# Tuning a nanobody against a DUF4440 protein

A tryptophan on a short helix is the landmark of this site, with alanines beside it and an aspartate, a glutamate and an arginine just upstream. The target is a DUF4440 domain-containing protein from Actinomycetes, and the binder is a nanobody.

Target: MSTTDRVAAGPAVDDPAVHAEVAAAFARYEAALVAGDQAVLNESFWASPDTVRFGIADHQQGIDELRAWRATQGPLDGRDTHDTRITTFGTDTAVVTTLFRYPGRPVVGRQSQTWVRMSVGWRIVSAHVSEIGSAST

Starting nanobody: EVQLQESGGGLVQAGGSLRLSCAASGSISSSKTMGWYRQAPGKQREVVAVILSSGKANYVDSVKGRFTISRDNAKNTVYLQMNSLKPEDTAVYYCNVWDSLTEVDEEWGKGTLVTVSS

Co-folded model of the target and the binder:
Amino acid sequence: MSTTDRVAAGPAVDDPAVHAEVAAAFARYEAALVAGDQAVLNESFWASPDTVRFGIADHQQGIDELRAWRATQGPLDGRDTHDTRITTFGTDTAVVTTLFRYPGRPVVGRQSQTWVRMSVGWRIVSAHVSEIGSAST
Amino acid sequence: EVQLQESGGGLVQAGGSLRLSCAASGSISSSKTMGWYRQAPGKQREVVAVILSSGKANYVDSVKGRFTISRDNAKNTVYLQMNSLKPEDTAVYYCNVWDSLTEVDEEWGKGTLVTVSS
Repeated sequence: MSTTDRVAAGPAVDDPAVHAEVAAAFARYEAALVAGDQAVLNESFWASPDTVRFGIADHQQGIDELRAWRATQGPLDGRDTHDTRITTFGTDTAVVTTLFRYPGRPVVGRQSQTWVRMSVGWRIVSAHVSEIGSAST
Repeated sequence: EVQLQESGGGLVQAGGSLRLSCAASGSISSSKTMGWYRQAPGKQREVVAVILSSGKANYVDSVKGRFTISRDNAKNTVYLQMNSLKPEDTAVYYCNVWDSLTEVDEEWGKGTLVTVSS
């Protein structure tokens, strides 16, 4: 049994307790998006100059740009998510991807987020958002 | 301790322009974010625009393309150039200063009234 390298090679994947924690953090974040809850939205992002968000039409580098940008954003009308996938690696890292739509928009949104368990809880350290088909018109 | 004083409000016809200024006295960290907010009668105060010390600005959708926020860090002053004004822009405009990296309390000005007539 030559398993030392394989046993030590990678983290546990999708530990159910860790997965449940990330699912709760993601659900809280998504509810805050719908409600326009600025405090929860800002708290959900890692408070660091290295945090990054690439939006559909903009981007923010660092938590200062993120919070200044967030201040000008309102609640999301009727945001609907589906096909959400959460994958956890060890106890402290996760990737969340989801599809989303808004009423009256004939496009599909895609969101990818990297979450890390910081001393203060789960935080988004990187986010990317795109749409399929919006540029054709 | 920071004190904020807005100026530049007044009455203007729709399609017109106004420029608001807000001077801060006292000590302001160069890291602080400055912004303009407004409150129409019977409505909650809402953000209009914010600007970081780097000069990077963000706007609510209802004013994009019409309003421009700027700042002069040497003078601790933030400006709001308002063009193509509409009656729905009528409000008391407030400036504020806040720090996104610390938990220091926000500071608010006393406001300046902007009235846009049709």

All structures here, and all verdicts on whether a mutation helps, hurts or leaves binding alone, come from computation rather than measurement. Numbering is sequential along each chain, with no antibody scheme applied. Every mutation is in the binder, and the running best begins as the starting nanobody.

## CDR2 and CDR3 along the helix

The first variant combines Tyr59 to Leu, Ser100 to Leu and Leu101 to Gln. Ser100 hydrogen-bonds to target Asp64 and, through its backbone, to Arg67; Tyr59 only grazes target Thr72, and Leu101 grazes Ile63 and Asp64. Introducing these mutations keeps predicted affinity about level, so the starting design stays. Leu100 rests against Asp64 and retains the backbone bond, while Gln101 finds no steady partner. The serine hydroxyl seems dispensable here.

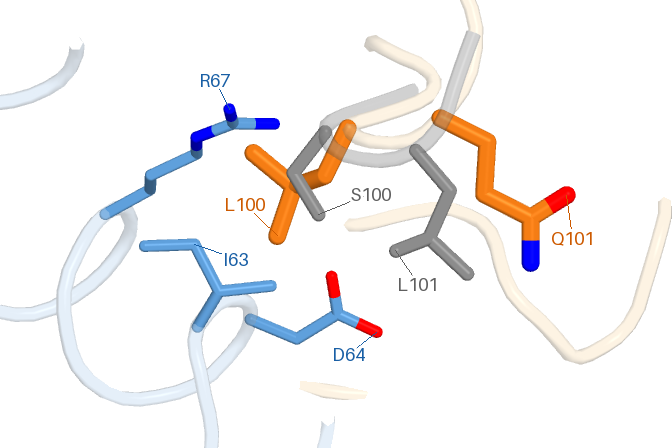
Ser100 to Leu and Leu101 to Gln near target Ile63, Asp64 and Arg67, with old side chains gray, new ones orange and target residues blue. In every panel, a dashed line is a polar contact in that particular model; only those that persist from model to model count as bonds in the text.

Next is Asn58 to Ala, at a residue lying against target Ala68, Trp69 and Thr72. With it in place, the binder is predicted to badly underperform the running best. No reliable binding geometry emerges. A methyl group is probably too small to cover this patch.

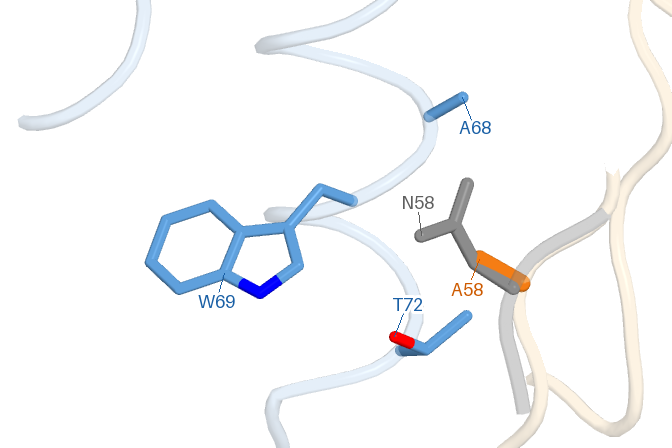
Asn58 to Ala beside target Ala68, Trp69 and Thr72.

Now take Lys56 to Asn, Trp98 to Tyr and Ser100 to Gln. Lys56 forms a salt bridge with target Glu65 and a hydrogen bond to the His59 backbone, Trp98 leans on target Arg67, and Ser100 bonds to Asp64 and Arg67. If the binder takes on all three, its engagement will likely be severely impaired. The complex cannot be modelled with confidence, and disturbing three contacts at once leaves the blame unassigned.

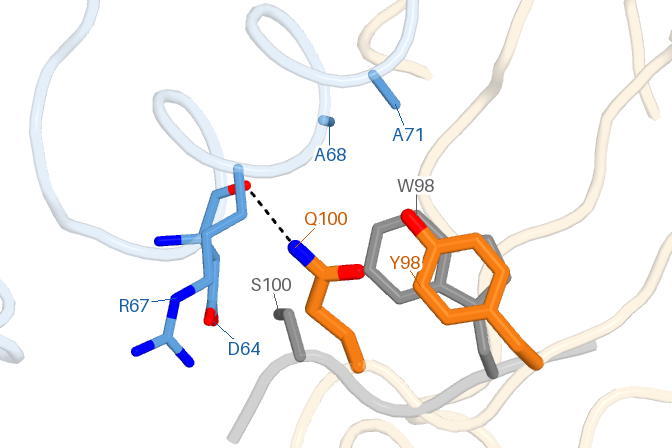
Ser100 to Gln and Trp98 to Tyr with target Asp64, Arg67, Ala68 and Ala71.

Leu101 to Tyr comes paired with Glu103 to Asp. The leucine just brushes target Ile63 and Asp64, and the glutamate has no steady contact. Introducing the pair raises predicted affinity, making this the running best. Tyr101 spans target Ser48, Pro49, Ile63 and Asp64, binder Ser100 gains contact with Ile63, and Asp103 skims Arg67. The ring plausibly helps by bridging the target's loop and helix, though the two mutations are not separated.

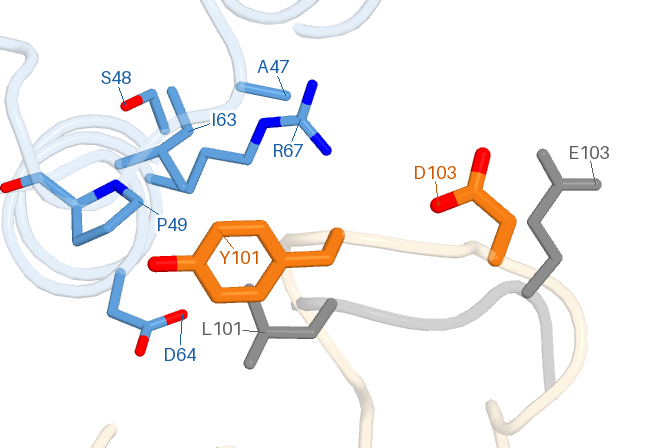
Leu101 to Tyr and Glu103 to Asp among target Ala47, Ser48, Pro49, Ile63, Asp64 and Arg67.

## The Trp69 patch and its neighbors

Asn58 to Phe revisits the residue over target Ala68, Trp69 and Thr72. With it in place, the binder is predicted to outperform the running best, and Phe58 is carried forward. The ring lies against Glu65, Ala68 and Trp69. A broad nonpolar face probably suits this patch, enough to offset binder Leu52 losing target Ala68 and binder Lys56 losing its bond to His59.

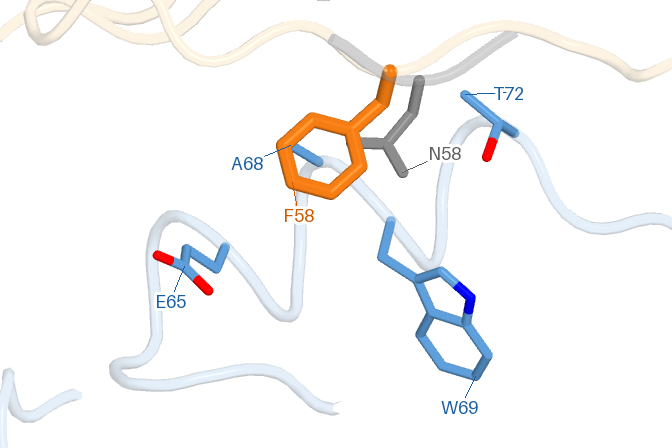
Asn58 to Phe against target Glu65, Ala68, Trp69 and Thr72.

Consider Leu52 to Ile, Tyr59 to Phe and Ser100 to Arg. Leu52 contacts target Asp64 and Glu65, Tyr59 grazes Thr72, and Ser100 touches Ile63 while bonding to Asp64 and Arg67. If the binder adopts these, engagement will likely be greatly weakened. Ile52 and Phe59 keep their predecessors' contacts. Arg100 makes a salt bridge with Asp64, but the backbone bond to Arg67 disappears and binder Tyr101 loses Asp64. The new charge pair may come at the cost of CDR3's fit.

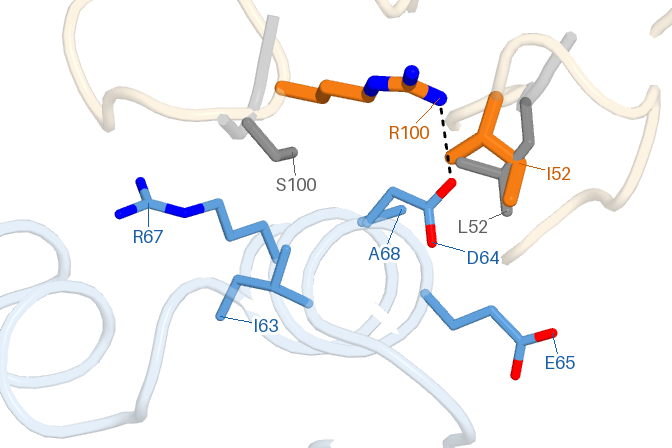
Ser100 to Arg and Leu52 to Ile with target Ile63, Asp64, Glu65, Arg67 and Ala68.

Another variant pairs Phe58 to Asn with Tyr101 to Val. Phe58 covers target Glu65, Ala68 and Trp69, while Tyr101 reaches Ala47, Ser48, Pro49, Ile63 and Asp64. Introducing both sharply lowers predicted affinity. Asn58 meets Trp69 and Thr72, and Val101 offers only a backbone hydrogen bond to Arg67. The loss of both aromatic surfaces is the likely cause.

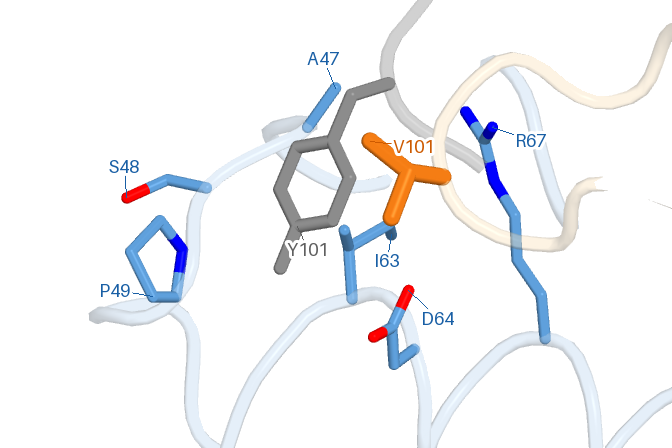
Tyr101 to Val with target Ala47, Ser48, Pro49, Ile63, Asp64 and Arg67.

## The acidic stretch at Asp64 and Glu65

Ser100 to Ile and Tyr101 to Glu replace the serine bonded to target Asp64 and the ring bridging loop and helix. With these in place, the binder is predicted to fall far short of the running best. The pose shifts: Ile100 contacts Asp64 and Arg67, while Glu101 makes just a backbone bond to Arg67. A carboxylate is probably a poor substitute for a ring beside Ile63 and the acidic Asp64, although the isoleucine may contribute.

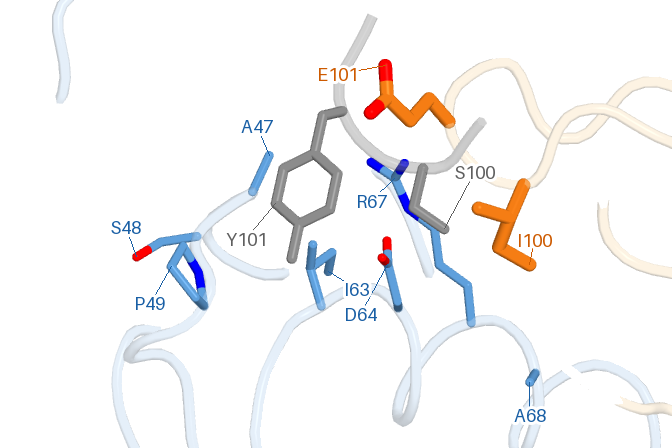
Ser100 to Ile and Tyr101 to Glu with target Ala47, Ser48, Pro49, Ile63, Asp64, Arg67 and Ala68.

In CDR2, Leu52 to Tyr, Lys56 to Tyr and Phe58 to Met alter three residues that all touch target Glu65, the lysine through a salt bridge. If the binder takes these on, engagement will likely be heavily impaired. No trustworthy pose is found. Crowding, lost charge and the missing phenyl ring are all possible causes.

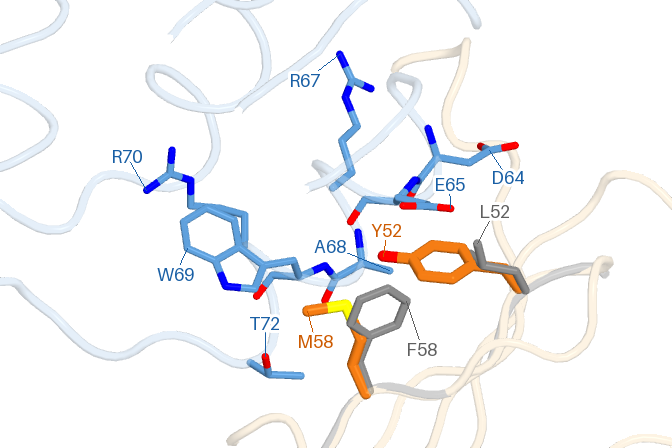
Phe58 to Met and Leu52 to Tyr, laid onto the earlier design's pose, near target Asp64, Glu65, Arg67, Ala68 and Trp69.

Lys56 to Asn, this time alone, replaces the salt-bridge partner of target Glu65. Introducing it lowers predicted affinity. Asn56 still hydrogen-bonds to Glu65, but binder Tyr101 loses contact with Asp64. A short, neutral amide apparently cannot stand in for a long, positive side chain here.

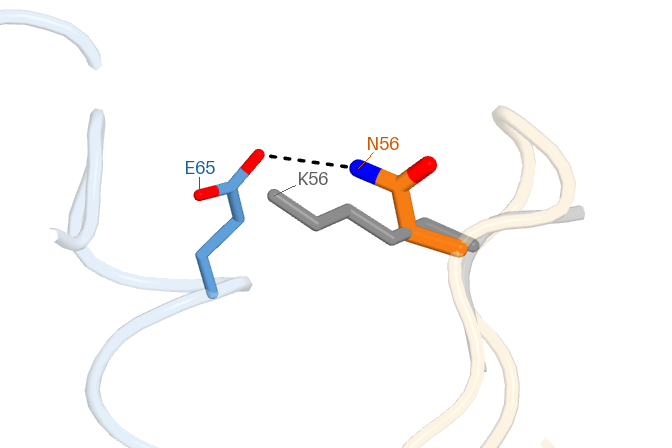
Lys56 to Asn opposite target Glu65.

Then come Lys56 to Arg, Ser100 to Pro and Glu106 to Leu. Lys56 pairs with target Glu65, Ser100 bonds to Asp64 and Arg67, and Glu106 has no steady contact. With all three in place, the binder is predicted to beat the running best, and it takes over that role.

Arg56 keeps the salt bridge and restores the bond to the target's His59 backbone. Pro100 rests on Asp64 and retains the backbone bond to Arg67, while Leu106 stays clear of the target. Binder Tyr101 gives up Pro49 but gains a backbone bond to Arg67, and binder Asp103 now hydrogen-bonds to target Asn42. Arginine's extra hydrogen-bond donors and proline's stiffening of CDR3 could both help; neither is isolated.

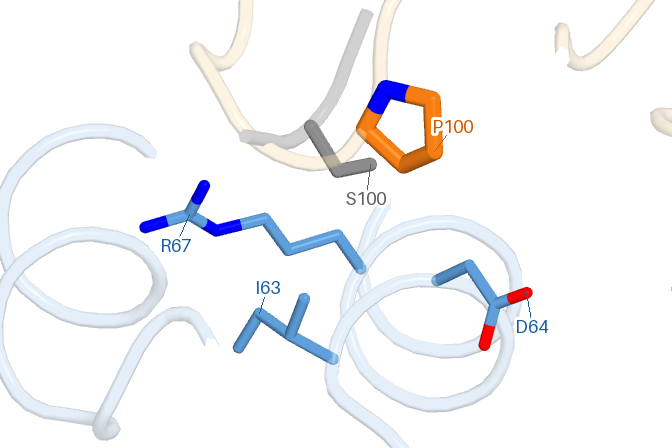
Ser100 to Pro beside target Ile63, Asp64 and Arg67.

## Around Arg67 and Ala68

Val50 to Asn and Asp103 to Ala change a valine sitting on target Ala68 and an aspartate touching Asn42 and Arg67. If the binder accepts both, engagement will likely be impaired. Asn50 adds a hydrogen bond to the Ala68 backbone, whereas Ala103 keeps Arg67 but loses Asn42. That loss, or the cost of burying a polar amide, may outweigh the new bond.

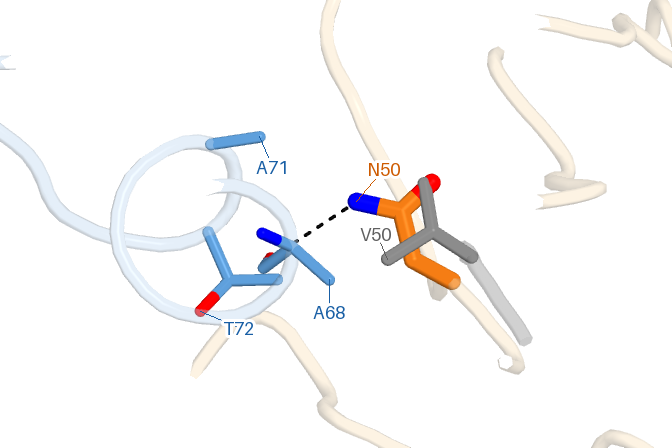
Val50 to Asn near target Ala68, Ala71 and Thr72.

Trp98 to Val replaces the indole lying across target Arg67 and Ala68. Introducing it reduces predicted affinity. Val98 makes no lasting contact, binder Tyr101 loses Asp64, and binder Asp103 sits less closely against Asn42. The tryptophan seems both to cover the arginine and to brace the rest of CDR3.

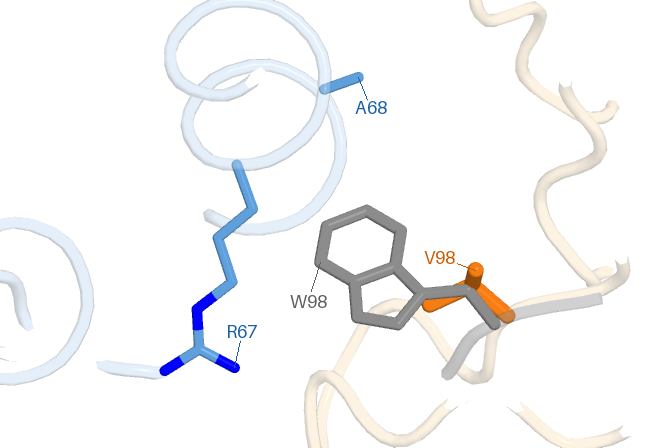
Trp98 to Val beside target Arg67 and Ala68.

## From His59 to Thr72

Phe58 to His, Tyr59 to His and Asp103 to His affect the ring on target Trp69, a glancing contact with Thr72 and the bond to Asn42. With these in place, the binder is predicted to trail the running best by a wide margin. Its placement becomes uncertain. A smaller, polar ring may suit the Trp69 patch poorly, but the other mutations could matter too.

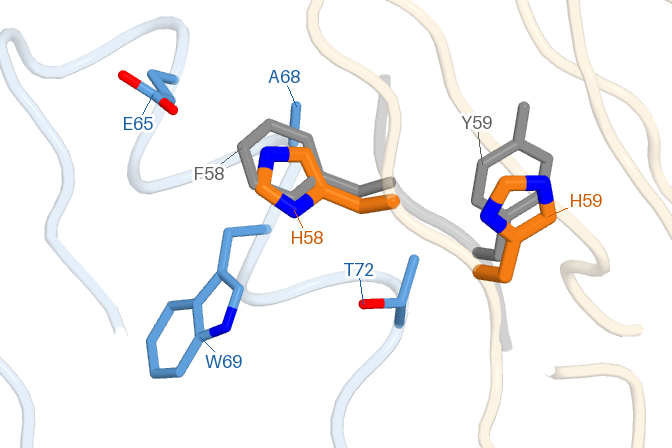
Phe58 to His and Tyr59 to His with target Glu65, Ala68, Trp69 and Thr72.

Phe58 to Tyr with Tyr101 to Glu changes the ring on target Glu65, Ala68 and Trp69 and the ring on Ser48, Ile63 and Asp64. If the binder takes on both, engagement will likely be much weaker. Tyr58 keeps Ala68 and Trp69 but trades Glu65 for Thr72. Glu101 retains the backbone bond to Arg67 while placing its negative charge near Asp64. Repulsion and lost ring contacts are plausible causes, so Tyr58 cannot be judged separately.

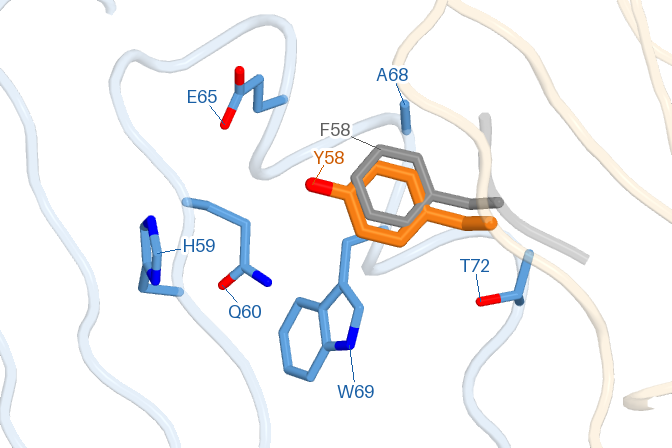
Phe58 to Tyr with target His59, Gln60, Glu65, Ala68, Trp69 and Thr72.

Arg56 to Trp, Tyr59 to His and Tyr101 to Met replace the partner of target Glu65 and His59, the light touch on Thr72, and the ring on Ser48, Ile63 and Asp64. Introducing them greatly lowers predicted affinity. The binder adopts a different pose, with Trp56 against target Val34, Ala35 and Asp77, and no steady contacts from its His59 or Met101. Removing anchors in both CDRs probably releases it from the original site.

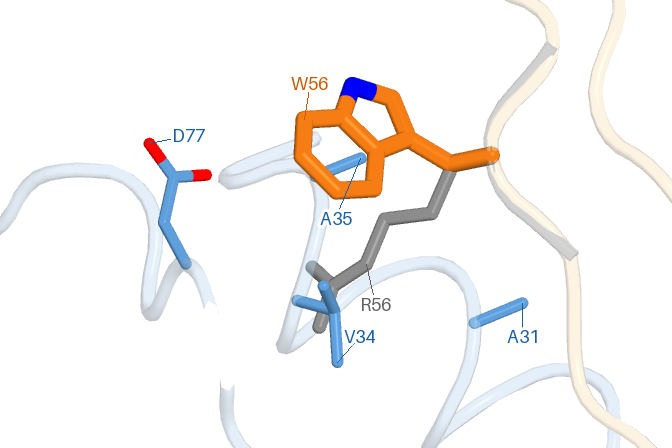
Arg56 to Trp, with the old binder laid onto the new pose, near target Ala31, Val34, Ala35 and Asp77.

## The whole interface

The overall best design carries Lys56 to Arg, Asn58 to Phe, Ser100 to Pro, Leu101 to Tyr, Glu103 to Asp and Glu106 to Leu. It is predicted to bind far better than the starting nanobody, with a confidently modelled interface.

Final nanobody: EVQLQESGGGLVQAGGSLRLSCAASGSISSSKTMGWYRQAPGKQREVVAVILSSGRAFYVDSVKGRFTISRDNAKNTVYLQMNSLKPEDTAVYYCNVWDPYTDVDLEWGKGTLVTVSS

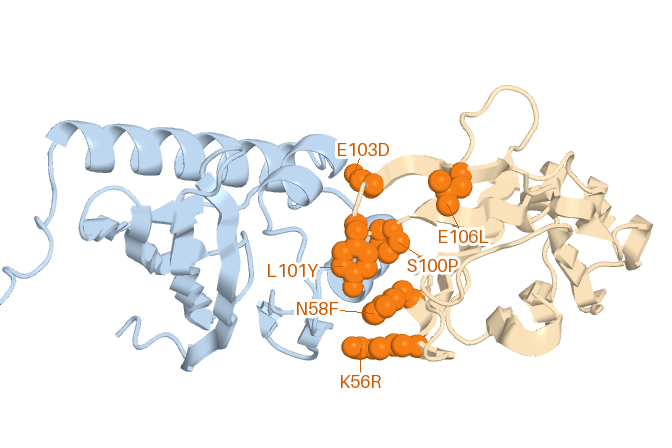
The whole final complex, with the target pale blue, the binder pale orange and side chains that differ from the start as orange spheres.

The predictions favor a binder that covers the target's helix with rings and complements its charges. Single mutations give the firmest guidance: phenylalanine at binder position 58 against target Ala68 and Trp69, a long positive side chain at 56 for Glu65, and tryptophan at 98 over Arg67.

Combined mutations also favor tyrosine at 101, bridging target Ser48 and Ile63, and aspartate at 103 for Asn42. Position 100 accommodates serine or proline, and apparently leucine, each with the backbone bond to Arg67 intact. Binder Val47, Val50 and Leu52 supply nonpolar contacts along the helix, while 59 and 106 offer little or no direct contact.

The predictions argue against alanine at 58, valine at 98, an uncharged residue at 56 and, less directly, an acid at 101 beside target Asp64. Be wary too of any new salt bridge or hydrogen bond that costs existing contacts.